Biochemist: The target is UPF0102 protein CME48_07860 from Gammaproteobacteria: MTYSSGAYWEERARQLIESRGATVIARNYTCRFGEIDLIAVDSDRLAFIEVRYRSRSDFGSALASVSPAKQQKVLMTAQIFLASHEDYCNRYCRFDIIGFDGPRDSVSAQWLKGAFGLAEHPNYE

The starting design is a 71-residue minibinder: SKESKKAKAARTVMEIAEYAAERAEEVKSESEVDAKADEILAKFPGTEKDVRKKARGAVKRVFRTQLRMMQ

Here is the predicted structure of the unmutated complex.
């Protein structure tokens, strides 16, 4: 199986998500506004997931905040997903980052749930 | 071609929803959703009746999601 650099980390993220009991329902969901790397059902939440990789620690963490411009693109793309997928449109949504930090052969992986975006109904954290 | 009516309809609904999303910040409350949806659909007068109904639903979902996402 041949991957571009981004596709490699997206597949690693998919494996992580599934190992934690969540289910990936879409990959590289795209509309005219942008794209979302992974979309997953995690318990009763619908998670829109950005996958990031940082090979050197002095460039900051892969979990560093997402720029406002990127957040807007993801939010608009998520709106189109929800509008187009009636079965998911009423779910509580979450915007996550899965980050891989360090050298390619010894990365650490972290899943930051609720990294930006939506106010969640039952939890304002 | 082999493109089904369902596939064509879904593409049309997505295009109308995308148009609505560009204007979604104009919706400030739930009470405006129906009128704004009608305004959006008026821009697509040639849309088949059943597709139009689906598109209206998608547009309203865009606006309601906007209200939830934007504080």

Structural biologist: Every structure and effect described here is a computational prediction, not a measurement.

Biochemist: Is E18D/A58S an upgrade over the starting design for binding?

Structural biologist: No, it's predicted to be a large downgrade. In the parent, binder Glu18 hydrogen-bonds to the backbone of target Arg32 and rests against Arg32, Phe33 and Ile80, while binder Ala58 touches target Ala83. The variant has no reliable placement. The shorter aspartate may not reach, and serine may suit a nonpolar contact less well, but their effects can't be separated.

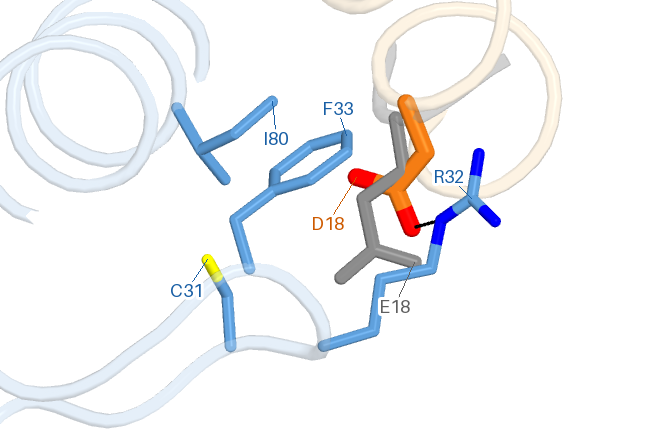
E18D near target Cys31, Arg32, Phe33 and Ile80, with the old side chain gray, the new one orange and target residues blue. Only one of the repeated predictions is pictured each time, with dashes for its possible hydrogen bonds; the text follows the consensus of the predictions, so the two can differ.

Biochemist: Is M14K likely to hurt the interaction?

Structural biologist: No, it's expected to help, and this variant becomes the parent. Met14, on the binder's first helix, lies against target Ile80. Lysine keeps that contact, adds target Cys31 and hydrogen-bonds to the backbone of Thr30. Its hydrocarbon stem probably stands in for methionine while its amino group supplies a polar anchor.

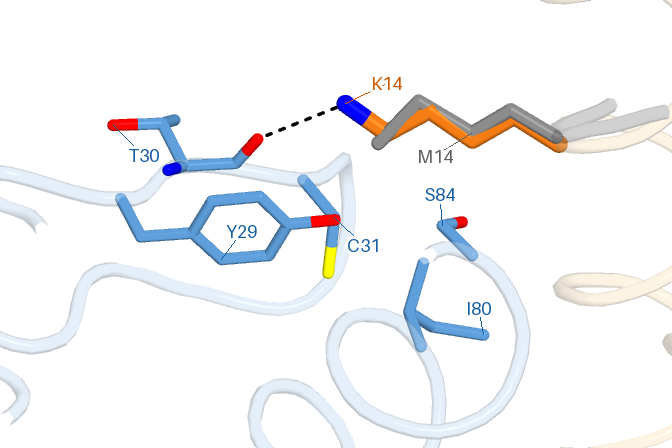
M14K with target Tyr29, Thr30, Cys31, Ile80 and Ser84.

Biochemist: Briefly: Y19D and binding?

Structural biologist: Essentially no predicted effect, so the parent stays. Binder Tyr19 has no consistent target contact. Aspartate forms a salt bridge with target Arg32, and binder Glu22 also settles against that arginine. An exposed ion pair may barely repay the cost of displacing water.

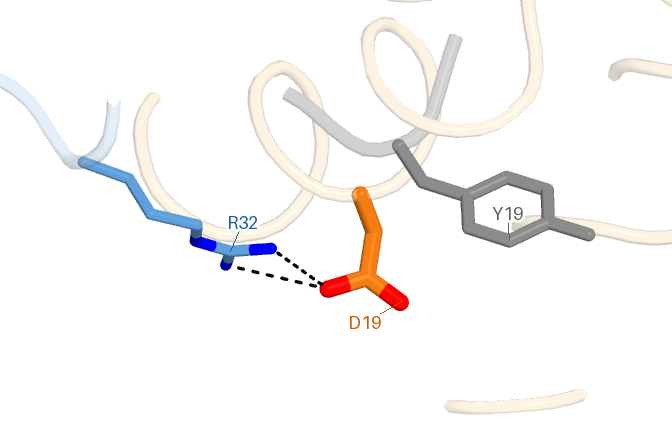
Y19D beside target Arg32.

Biochemist: What happens to binding with R61K?

Structural biologist: Predicted binding decreases sharply. Arg61, on the binder's third helix, hydrogen-bonds to the backbone of target Ala83 and touches Ala83 and Cys89. Lysine keeps the packing but loses the bond, and a new contact between binder Met69 and target Gln79 doesn't compensate. Arginine's reach and geometry seem to matter beyond its charge.

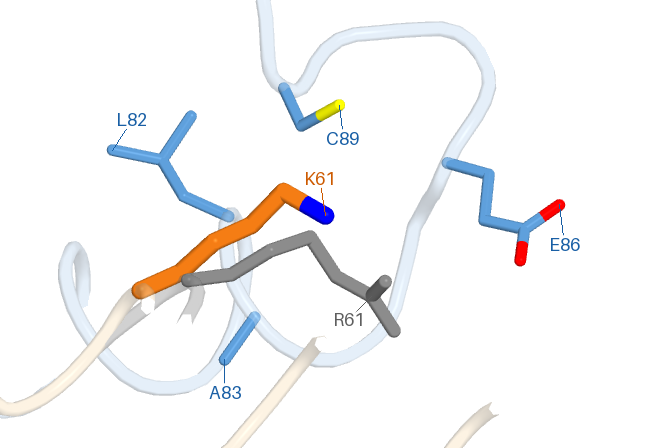
R61K with target Leu82, Ala83, Glu86 and Cys89.

Biochemist: Does E22H/A58P favour binding or disfavour it?

Structural biologist: It strongly disfavours it in the prediction. Binder His22 still meets target Phe33 but lacks glutamate's salt bridge to Arg32. Binder Pro58 still touches target Ala83, but the backbone hydrogen bond from binder Val62 to target Gln79 disappears. Proline may distort the third helix, though either substitution could be responsible for the drop.

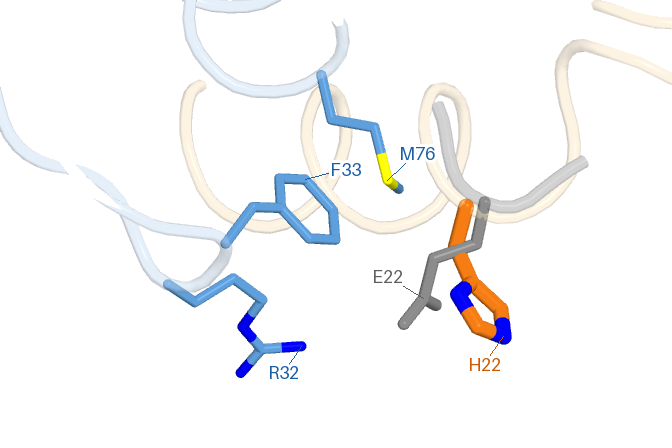
E22H with target Arg32, Phe33 and Met76.

Biochemist: Is L41M an upgrade over the parent?

Structural biologist: Yes, it's a predicted upgrade, and it carries forward. Position 41 sits on the binder's second helix, where neither leucine nor methionine makes lasting contact with the target. The contacts don't explain this gain.

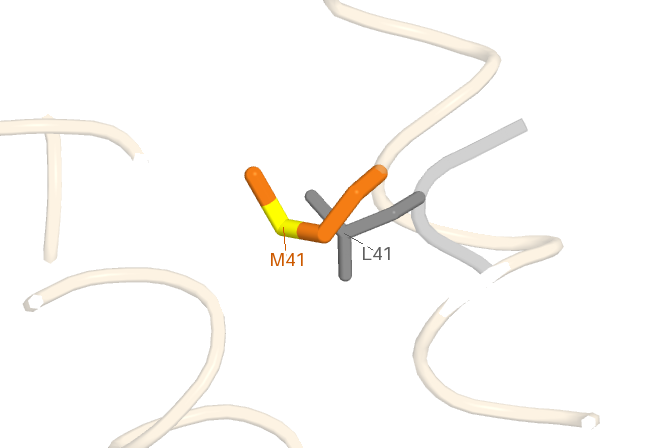
L41M, with no target residue close enough to draw.

Biochemist: Would E3K/M69I hurt the interaction?

Structural biologist: Yes, it's predicted to hurt. Binder position 3 lies in a loop and has no regular target partner with either side chain. On the third helix, binder Met69 touches target Cys93 in this parent, whereas isoleucine touches Leu118. Branching may fit less well in this arrangement, but the charge reversal could also contribute.

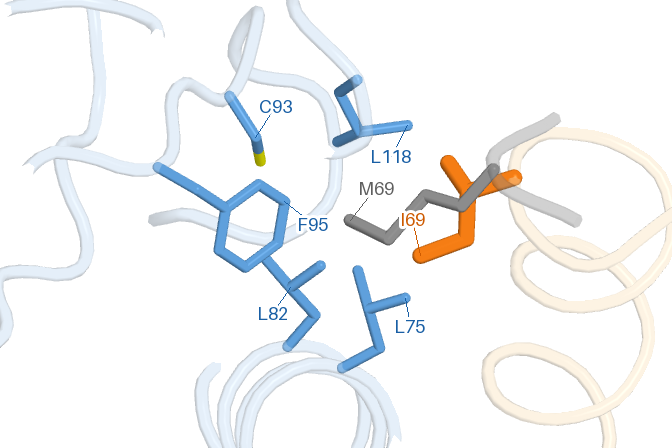
M69I with target Leu75, Leu82, Cys93, Phe95 and Leu118.

Biochemist: Briefly: E18L/M69I and binding?

Structural biologist: It severely impairs predicted binding. No dependable complex emerges, so I can't describe new contacts. A leucine side chain cannot make binder Glu18's hydrogen bond to target Arg32, and binder Met69, the partner of target Cys93, changes at the same time.

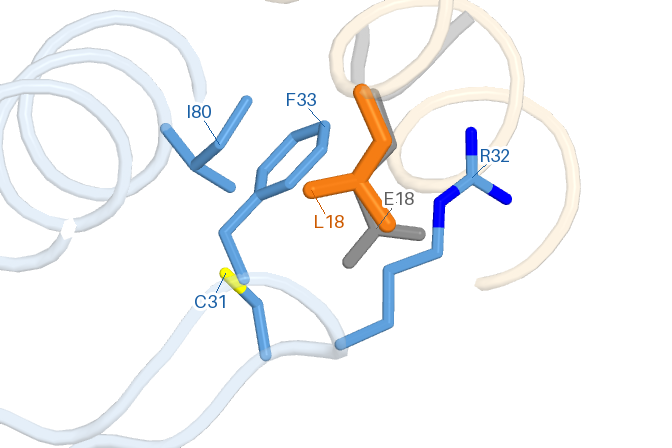
E18L, from E18L/M69I, with target Cys31, Arg32, Phe33 and Ile80.

Biochemist: And what happens with E18L alone?

Structural biologist: Computed binding again decreases steeply, with no trustworthy placement, so E18L is enough to do the damage. This parent appears to depend on binder Glu18's bond to the target Arg32 backbone, which would also fit the aspartate result.

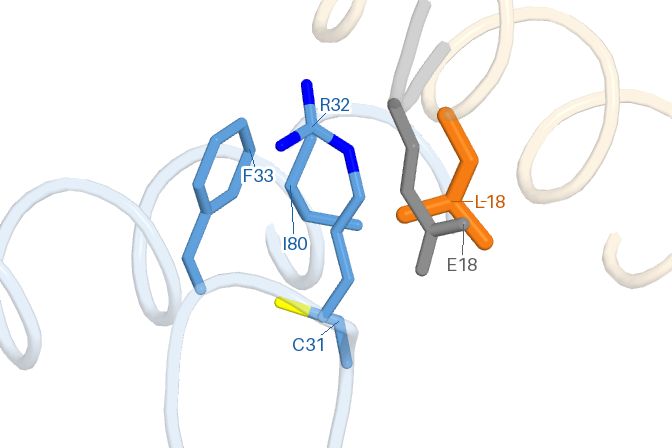
E18L alone, with target Cys31, Arg32, Phe33 and Ile80.

Biochemist: Does E18L/R68E favour binding or disfavour it?

Structural biologist: It favours it, by the prediction, and becomes the parent. The binder shifts on the target. Its Leu18 nestles against target Cys31, Phe33 and Ile80, a hydrophobic patch suited to leucine. Binder Arg68 only grazes target Leu82, Cys89 and Arg91, whereas Glu68 lies against Leu118.

Along the first helix, binder Lys6 gains a salt bridge to target Asp87, and binder Ala10 and Val13 meet target Ser84 and Ala83, respectively. In exchange, binder Lys14 lets go of target Thr30 and Cys31, and binder Arg61 loses its bond to target Ala83. R68E thus rescues the leucine variant, perhaps by favouring an arrangement that doesn't need Glu18's hydrogen bond. Its effect without E18L is unknown.

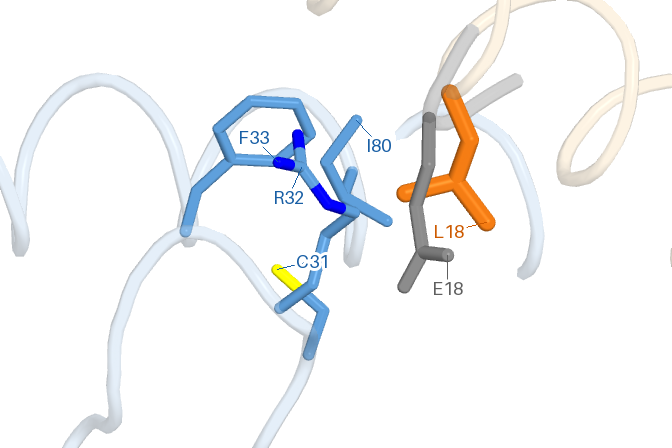
E18L, from E18L/R68E, with target Cys31, Arg32, Phe33 and Ile80.

Biochemist: Is K8R an upgrade over that parent?

Structural biologist: No, it's predicted to be a sideways move, and it isn't kept. Neither side chain at this position on the binder's first helix engages the target consistently, and the charge is unchanged.

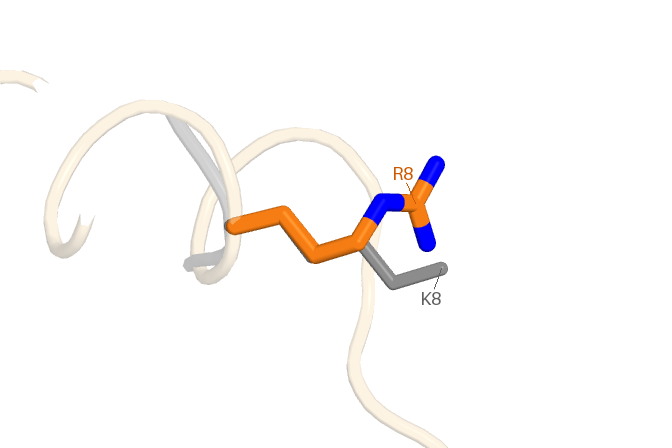
K8R, with no target residue near enough to show.

Biochemist: Is E68N likely to hurt the interaction?

Structural biologist: Yes, it's expected to hurt badly. Binder Glu68 rests on target Leu118, and with asparagine the binder has no convincing position. Asparagine is both shorter and neutral, so reach, charge or both may matter.

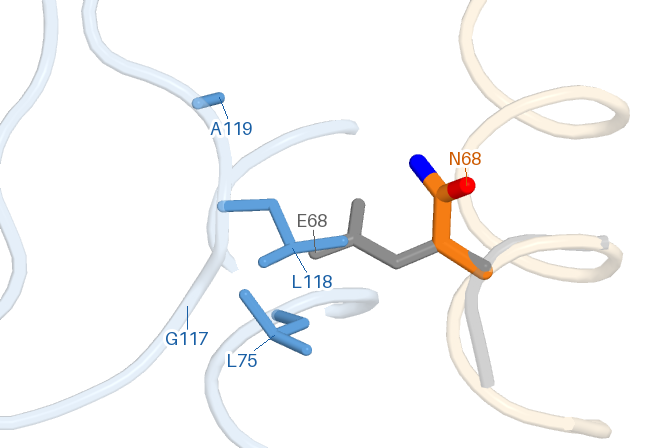
E68N laid onto the parent's pose, with target Leu75, Gly117, Leu118 and Ala119.

Biochemist: Briefly: R61K/T65V and binding?

Structural biologist: It greatly impairs modelled binding. Binder Arg61 now touches target Asn123, and binder Thr65 sits against target Leu75, Met76 and Gln79. The variant's placement is uncertain. Valine keeps threonine's shape but lacks its hydroxyl. R61K is suspect from its earlier result, although that comes from a different arrangement.

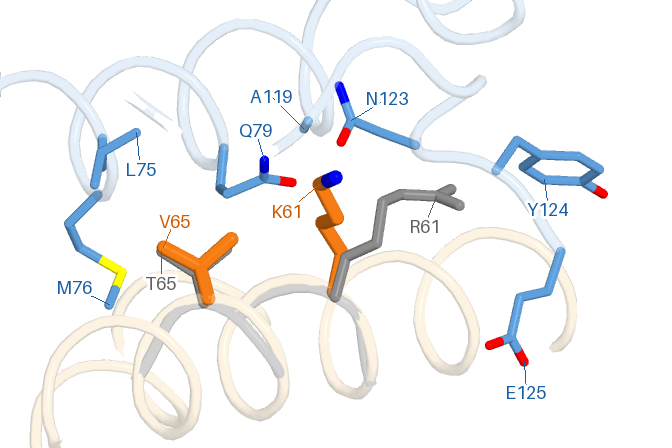
R61K/T65V laid onto the parent's pose, near target Leu75, Met76, Gln79 and Asn123.

Biochemist: What happens to binding if K14M restores the original residue?

Structural biologist: Predicted binding falls a long way. Binder Lys14 now lies against target Ile80 and Ser84, and methionine yields no reliable complex. Lysine is therefore preferred even without its Thr30 bond. Its charge may help, but the packing alone doesn't explain so large a loss.

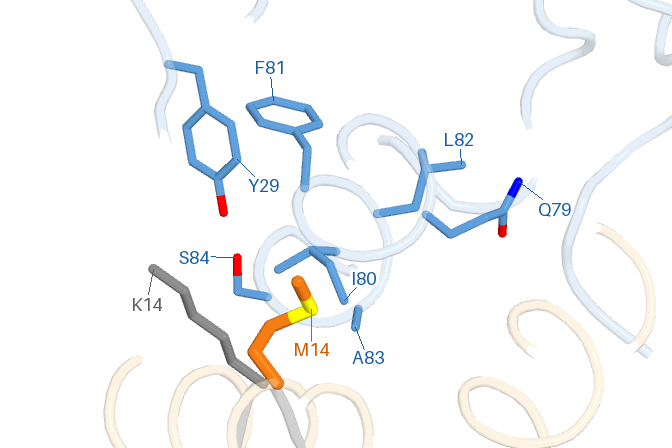
K14M laid onto the parent's pose, near target Tyr29, Ile80, Ala83 and Ser84.

Biochemist: Does K14N/T65M favour binding or disfavour it?

Structural biologist: It's predicted to disfavour it heavily, leaving no clear binding mode. Asparagine may be too short to replace binder Lys14 against target Ile80 and Ser84. Methionine may crowd the spot where binder Thr65 meets target Leu75, Met76 and Gln79. Neither effect is isolated.

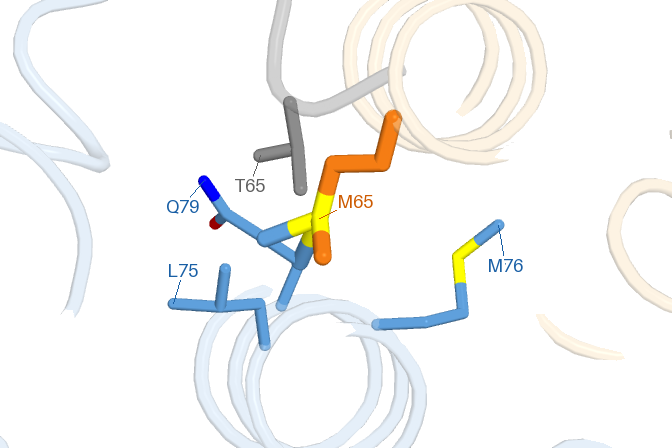
T65M with target Leu75, Met76 and Gln79.

Biochemist: Is A58R/R61K an upgrade?

Structural biologist: No, it's a major predicted downgrade. Where binder Ala58 simply touches target Ala83, arginine bonds to that residue's backbone and reaches Cys89. Binder position 61 leaves target Asn123 and only brushes Cys89 and Asn90.

The binder also moves, bringing its Ala17 and Leu18 onto target Ala83 and its Ala21 onto target Gln79. That costs the contacts of binder Lys6, Ala10 and Val13 with target Asp87, Ser84 and Ala83. The new hydrogen bond apparently can't offset those losses.

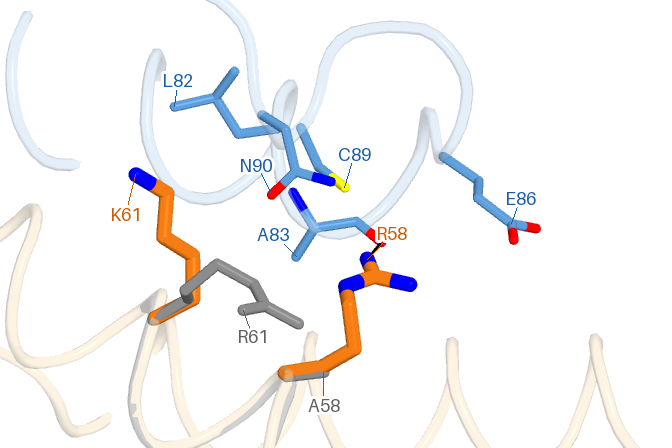
A58R/R61K with the old binder laid onto the new pose, near target Ala83, Cys89 and Asn90.

Biochemist: Would A10P/L18R hurt the interaction?

Structural biologist: Yes, the prediction is much worse, with no credible placement. Binder Ala10 touches target Ser84, and proline there could disrupt the first helix. Arginine puts a charge where binder Leu18 meets target Cys31, Phe33 and Ile80. Either could account for the loss.

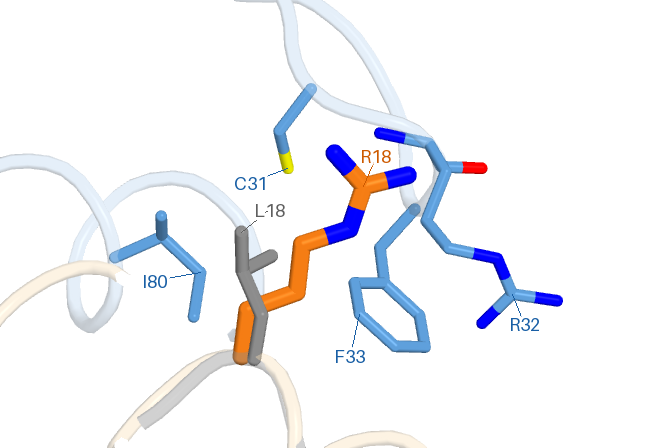
L18R laid onto the parent's pose, with target Cys31, Arg32, Phe33 and Ile80.

Biochemist: Briefly: K54F/M69I and binding?

Structural biologist: It improves predicted binding, and both substitutions carry forward. On the third helix, binder Lys54's salt bridge to target Glu86 gives way to a phenyl ring lying against Ala83, Glu86 and Cys89. Binder Ile69 keeps methionine's packing against target Gln72 but loses the backbone hydrogen bond to it. The ring's broader contact is a plausible source of the gain, though no variant separates the two.

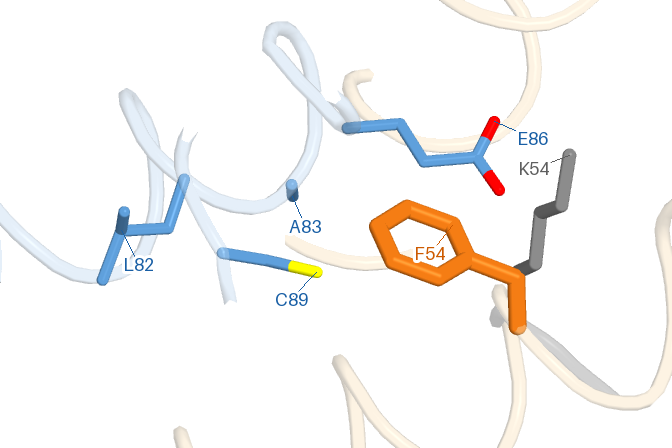
K54F with target Leu82, Ala83, Glu86 and Cys89.

Biochemist: What happens to binding with R61A/R64Y?

Structural biologist: It's predicted to drop sharply, and no well-defined complex remains. In this parent, binder Arg61 hydrogen-bonds to target Gln79 and touches Asn123, while binder Arg64 only skims target Tyr124 and Glu125. Losing Arg61's bond is the likelier cause, but the bulky tyrosine may contribute.

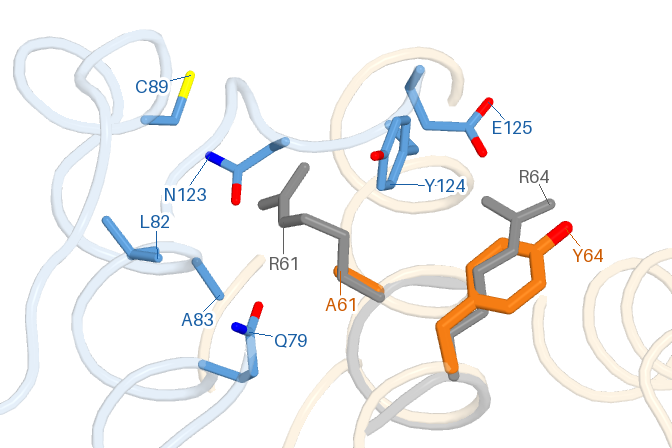
R61A/R64Y laid onto the parent's pose, near target Gln79, Asn123, Tyr124 and Glu125.

Biochemist: Which design is best overall?

Structural biologist: The one carrying M14K/E18L/L41M/K54F/R68E/M69I. Its interface is confidently modelled, and its predicted binding is far better than the starting design's. Its sequence is: SKESKKAKAARTVKEIALYAAERAEEVKSESEVDAKADEIMAKFPGTEKDVRKFARGAVKRVFRTQLEIMQ

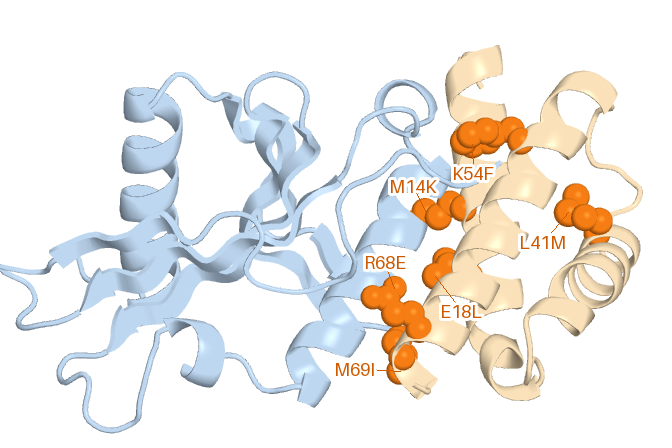
The final complex, with the target pale blue, the binder pale orange and side chains that differ from the start as orange spheres.

Biochemist: So what does this target want from a binder?

Structural biologist: The predictions favour two helices covering a largely nonpolar surface, secured by a few polar contacts. On the binder's first helix, that means hydrophobic Leu18 against target Cys31, Phe33 and Ile80, provided Glu68 accompanies it, and lysine at 14 against target Ile80 and Ser84. Binder Lys6 pairs with target Asp87, the binder's compact Ala10 and Val13 meet target Ser84 and Ala83, and its Ala21 and Glu22 rest on target Phe33.

On the third helix, they favour arginine at 61, bonded to target Gln79, and glutamate at 68, which in the final design bonds to the backbone of target Leu118. The other preferences there rest on paired substitutions: aromatic Phe54 and small Ala58 by target Ala83, Thr65 against target Leu75, Met76 and Gln79, and Ile69 by target Gln72. Away from the interface, methionine is preferred to leucine at binder position 41.

They disfavour replacing binder Lys14 or shortening Arg61 or Glu68, and probably also prolines in the contacting helices or a positive charge at position 18. These preferences depend on context: E18L is strongly disfavoured alone, yet favoured together with R68E.